The target is a DUF1476 domain-containing protein from Yoonia, or possibly one domain of it. Its binding site is mostly helical and mixes nonpolar side chains with charged ones. The binder is an 83-residue helical minibinder.

Target sequence: MNTLEERERAFEAKFAHDQEMQFNAIARRNHLLGEWAAALLDKNISETAAYADEIVKVGTAARDDSVILQKLAADLGPRVDGATLHAQMTTLLQEAKAQVLREC

Starting binder sequence: SSIEEEREELIEELDEFAEFLRELLAELEETGDVDSARERFRERARELYEKIEEVTEENKELGYVRPLFYLREWDFRRRLRAR

Here is the predicted structure of the unmutated complex.
């Protein structure tokens, strides 16, 4: 039995029933997404922190991911296509969930 | 309403906390004084955490703001370790 798989299944079950952990992972994803986008925009350390915070605020106020997608698409322009942006949002959510689990 | 006023106050304090942490990291970049930065972080974070706990215990629907506090804490500690 793969203990990594056991941990992943326990995490997914707990995550489905723990609304605060869901919010933590989403906020973390939005921060990481902001950092990724800030890097593409050539922002320095201070500017990256401010931009990531802005992305987190947008996501906290939004009912779904469409607002974040529109914001990032507008800011990044031709630097990325929509498919790349959607893939990054998915990848960073899984990474954020893993990070939140490790911090439990 | 009273709960809406408390929500706005908490959000404002979380914004101020984020700004404080950005300034603290900028000062750390210039001074290199990690111990001072850690001490100032702990004091400010403790004050905000206690307020969040008090308000969210009385107003459970405001619990969604707690992740914002944890995010700020995680980000700052991560950046402090990177130095």

All structures and binding outcomes here come from computational prediction, not from an assay. Each variant is compared with the parent sequence, the best design so far.

## Variant 1

Changing L to E at position 68 and R to H at position 72 is predicted to be strongly destabilizing for binding. In the parent's third helix, L68 rests against target T60 and R72 pairs with target D53. The variant has no reliable placement, plausibly because it loses both a nonpolar contact and a salt bridge.

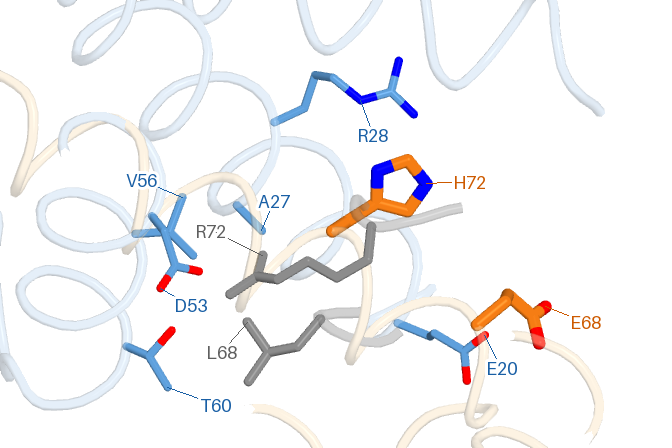
Changes at 68 and 72 overlaid on the parent's pose near target D53 and T60, with old side chains gray, new ones orange and target residues blue. These views use one predicted model apiece and draw its polar contacts as dashes; the discussion ignores those that don't recur across predictions.

## Variant 2

D to Q at position 75 with R to H at position 78 is a large predicted regression. Parent D75 touches target H31, while R78 hydrogen-bonds to that histidine and pairs with target E35. The model cannot place this variant with confidence. Shorter, mostly neutral histidine probably replaces arginine poorly, though either change could be responsible.

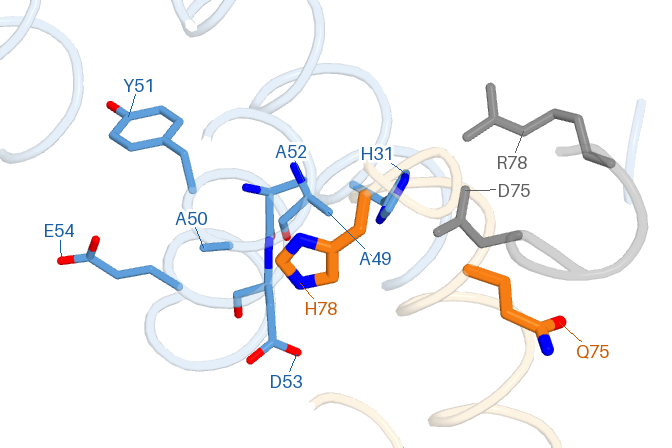
Changes at 75 and 78 overlaid on the parent's pose near target H31 and D53.

## Variant 3

With A to G at position 18 and Y to I at position 70, predicted binding goes down. The old side chains only graze the target, A18 at D53 and Y70 at E20 and N24. Only the E20 contact survives, and binder Y64 leaves target T60. Glycine may also loosen the first helix.

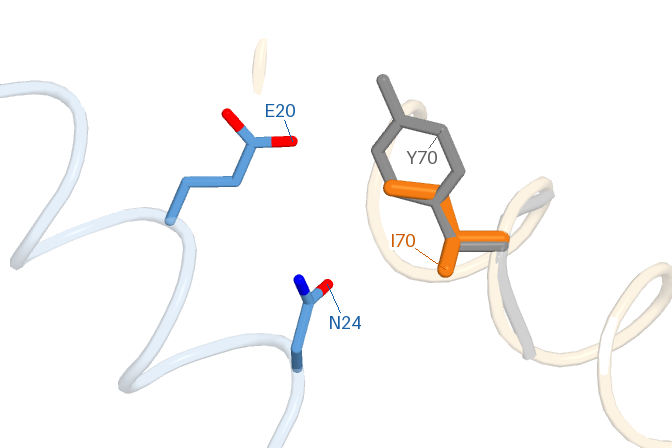
Y to I at position 70, with target E20 and N24.

## Variant 4

The binder bearing E to R at position 19 and Y to K at position 64 is predicted to engage more tightly, and becomes the parent. Position 19 has no lasting target contact before or after. K64 keeps tyrosine's contact with target T60 and adds a hydrogen bond to its backbone, a possible source of the gain.

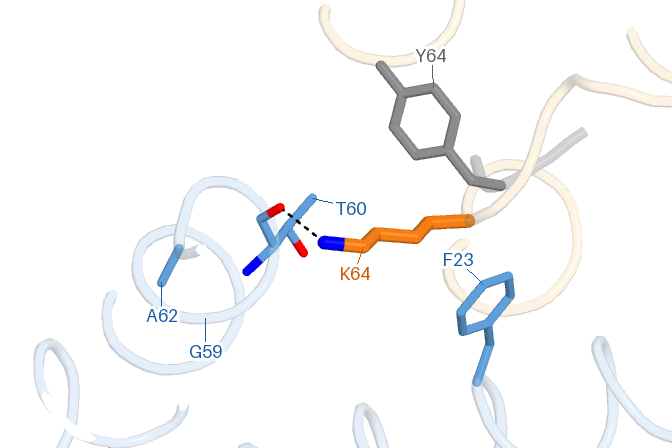
Y to K at position 64, with target F23 and T60.

## Variant 5

P to I at position 67 with R to I at position 83 is predicted to stabilize binding, and both carry forward. I67 meets target E20, F23 and N24 as proline did, but may suit the helix better. I83, at the binder's tail, reaches nonpolar target I45, where arginine had no stable contact.

Binder L25 and E29 also settle against target I45, and L68 against target F23. This packing may offset the lost hydrogen bonds from binder K64 to target T60 and binder W74 to target E103.

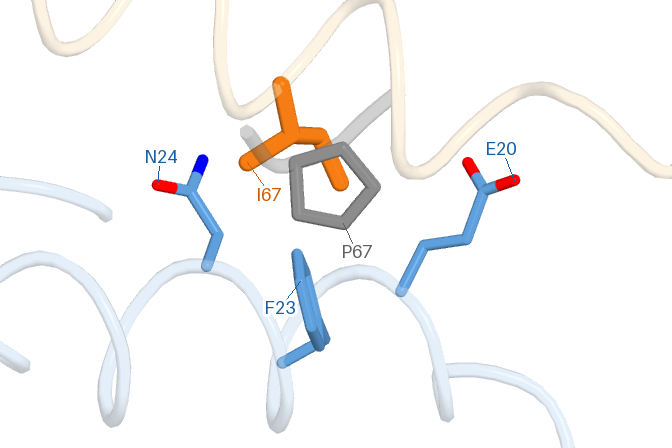
P to I at position 67, with target E20, F23 and N24.

## Variant 6

A to L at position 18 with R to M at position 79 falls far below the parent in predicted binding. L18 presses a nonpolar side chain against charged target D53. M79 gives up arginine's salt bridge to target E35 and only brushes target I45, while binder R22 leaves target A49. The lost charge pair appears uncompensated here.

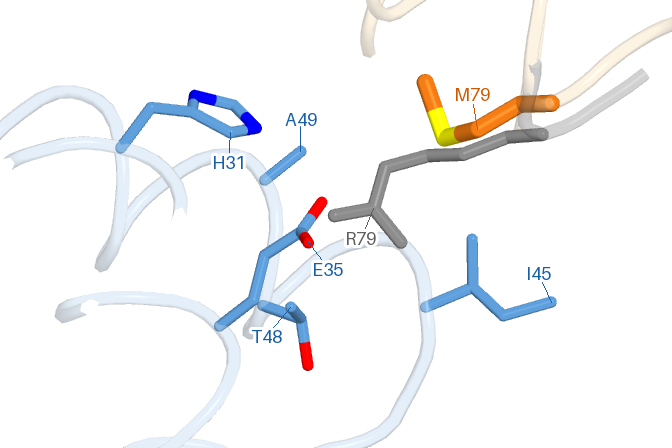
R to M at position 79, with target E35 and I45.

## Variant 7

If D becomes E at position 15 and L becomes I at position 71, predicted binding drops. E15 keeps the salt bridge to target K57 but approaches the like charge of target D53. I71 retains leucine's target neighbors A27, R28, H31 and V56, yet binder L68 loses target F23 and binder R79 loses target I45. Repulsion or altered branching could be responsible.

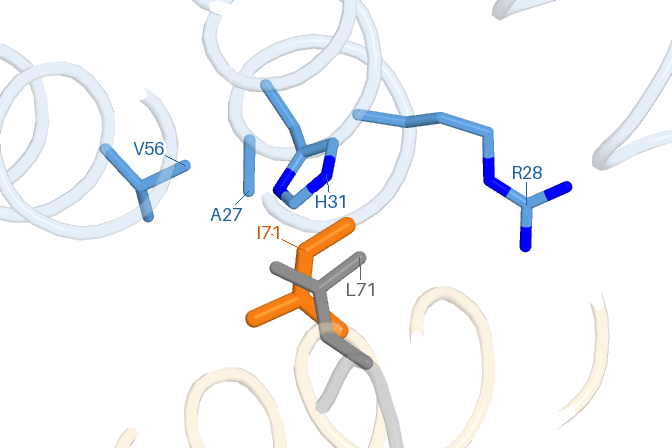
L to I at position 71, with target A27, R28, H31 and V56.

## Variant 8

The binder with E to R at position 50, G to W at 63, D to S at 75 and R to M at 79 is predicted to bind more tightly, and all these changes carry forward. Position 50, in the second helix, stays off the interface. W63 spreads over target Q19, E20 and F23, where glycine merely grazed E20.

S75 gives up a hydrogen bond to target H31 but removes a negative charge beside target E35. M79 again forfeits the salt bridge, but now nestles against target E35, I45, T48 and A49, and binder W74 gains target L32. Methionine's value seems to depend on its surroundings, and no single change can take the credit.

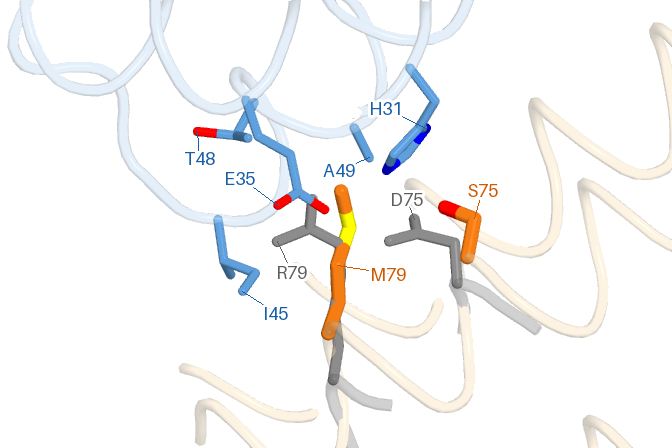
R to M at position 79 and D to S at 75, with target H31, E35, I45, T48 and A49.

## Variant 9

A to L at position 18 with R to V at position 38 is destabilizing for predicted binding. Position 38 makes no persistent target contact in either form. L18 lies against target D53, where it may hinder solvation of the carboxylate.

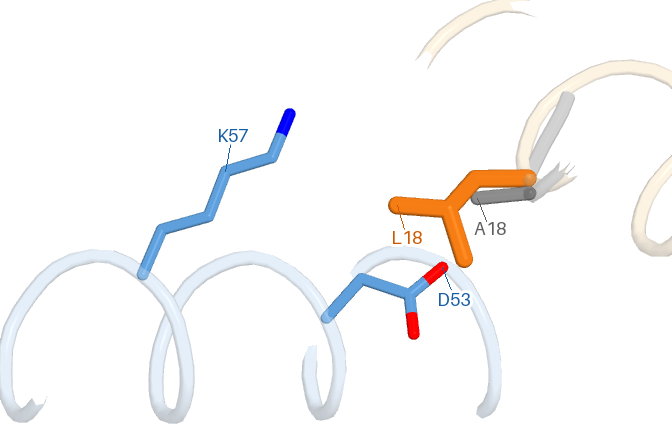
A to L at position 18, with target D53 and K57.

## Variant 10

A to L at position 18 with A to Q at position 82 is a predicted step back. Q82 gains a faint contact with target E35, and binder S75 moves against target H31. Neither appears to offset L18 crowding target D53.

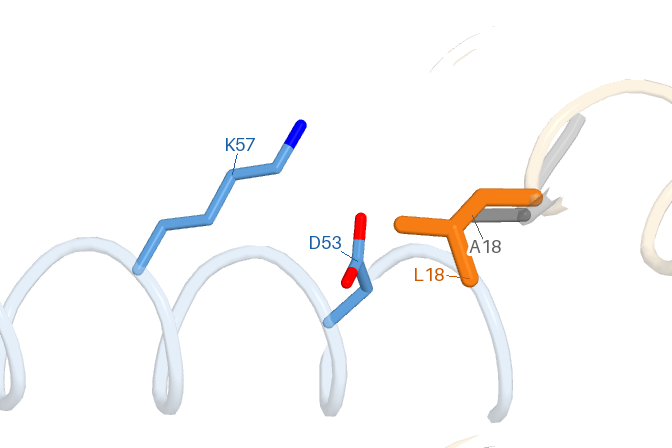
A to L at position 18, with target D53 and K57.

## Variant 11

With L to Y at position 25 and M to Q at position 79, binding is expected to weaken. Y25 extends from target I45 to S46 and A49. However, Q79 retains only I45 among methionine's partners, and binder I83 loses that residue. Polar glutamine probably suits this largely nonpolar patch less well.

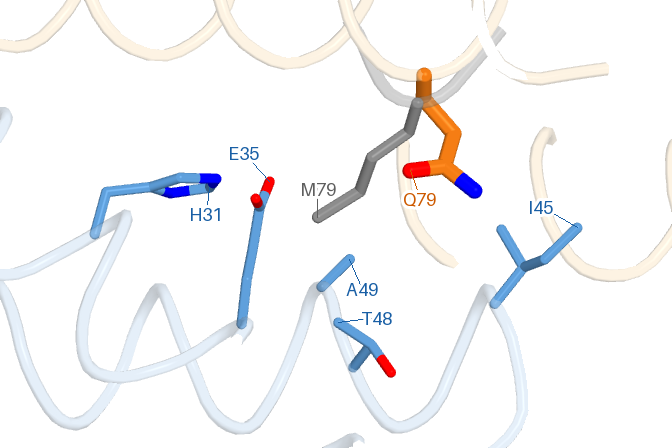
M to Q at position 79, with target E35, I45, T48 and A49.

## Variant 12

The binder bearing A to W at position 26, E to M at 29, I to F at 67 and L to I at 71 is predicted to engage less tightly. Each changed position keeps its target partners, while binder L25 slides from target I45 to S46. These contacts do not readily explain the decline.

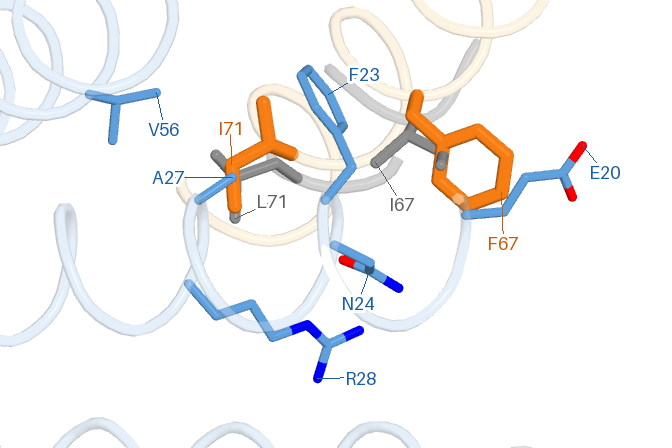
L to I at position 71 and I to F at 67, with target F23, A27 and V56.

## Variant 13

A to P at position 18, K to L at 64, I to Q at 67 and W to L at 74 together sharply destabilize predicted binding. No dependable binding arrangement emerges. In the parent, K64 and I67 touch target F23, and W74 covers target R28, H31 and L32. Disturbing this packing may matter, as may proline in the first helix.

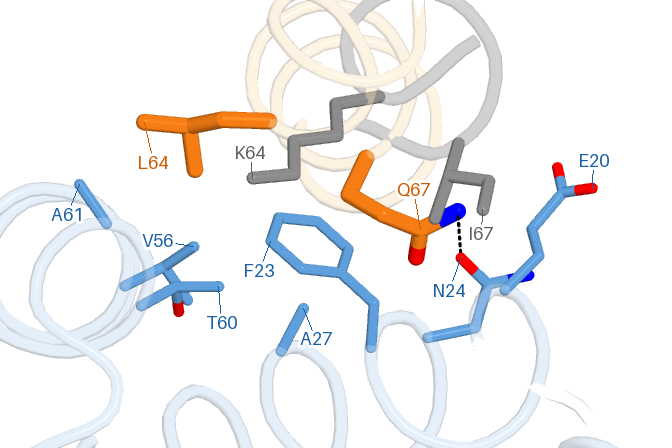
Changes at 67 and 64 overlaid on the parent's pose near target F23, N24 and T60.

## Variant 14

A to L at position 18 with L to Q at position 21 is a predicted regression. L18 again abuts target D53, and binder R72 gains target V56. Position 21 has no sustained target contact, so any effect of glutamine probably acts through the binder's own fold.

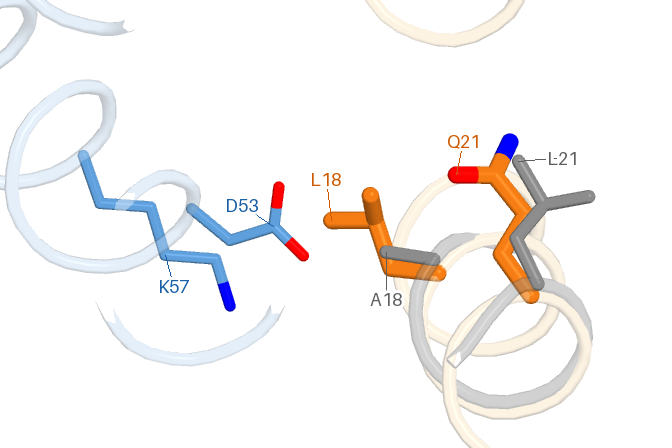
A to L at position 18, with target D53 and K57.

## Variant 15

If R becomes E at position 22, L becomes A at 25, A becomes L at 26 and E becomes K at 29, predicted binding falls. E22 replaces a salt bridge to target D53 with a like charge, a likely penalty. A25 and K29 leave target I45 for S46 and N44 respectively, while position 26 still skims target S46. Binder M79 also loses target T48 and A49.

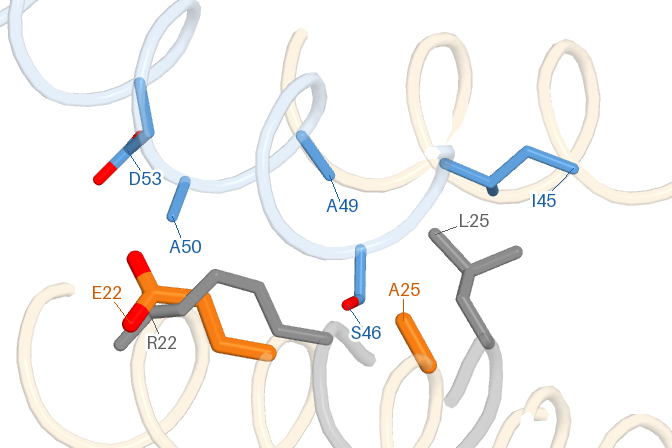
R to E at position 22 and L to A at 25, with target I45, S46 and D53.

## Variant 16

The binder with A to L at position 18 and L to T at position 24 is predicted to hold less tightly. Position 24 stays off the interface. L18 meets target D53 and A49, while binder R22 loses A49. Every variant carrying L18 falls short, which suggests a poor fit, although that change is never tested alone.

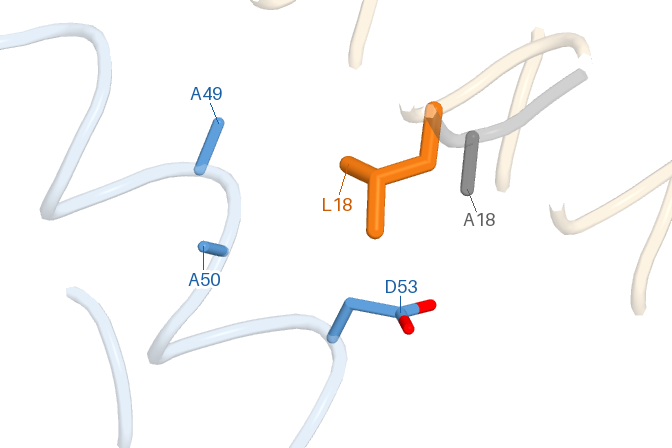
A to L at position 18, with target A49, A50 and D53.

## What the target wants

The best design is variant 8, which combines the changes of variants 4, 5 and 8. It is predicted to bind far better than the start, with a confidently modelled interface.

Final binder sequence: SSIEEEREELIEELDEFARFLRELLAELEETGDVDSARERFRERARELYRKIEEVTEENKELWKVRILFYLREWSFRRMLRAI

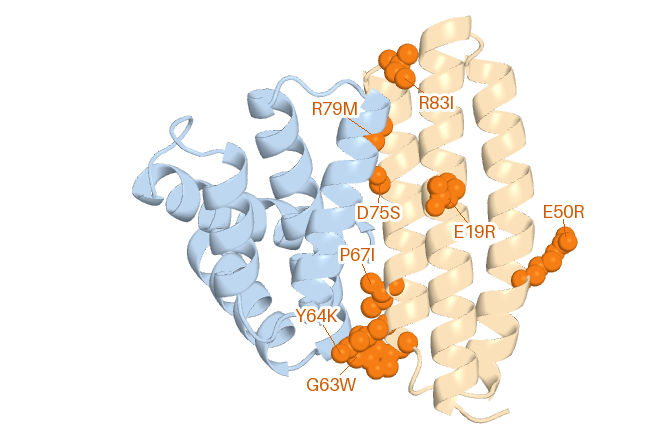
The final complex, with the target pale blue, the binder pale orange and side chains differing from the start as orange spheres.

The predictions favor nonpolar packing at both ends of the site. Binder W63, I67, L68 and K64 gather around target F23, while binder L25, M79, I83 and E29 surround target I45. Between them, binder L71 meets target A27, R28 and V56, and the large ring of W74 covers target R28, H31 and L32.

They also favor complementary charges: binder R22 and R72 for target D53, binder R78 for target E35, and binder D15 for target K57. Small residues, A18 and S75, sit beside these pairs.

Changes to avoid, all judged in combination with others, include leucine, glycine or proline at binder position 18, negative charge closer to target D53, histidine at 72 or 78, isoleucine at 71, and polar replacements at 67, 68 or 79.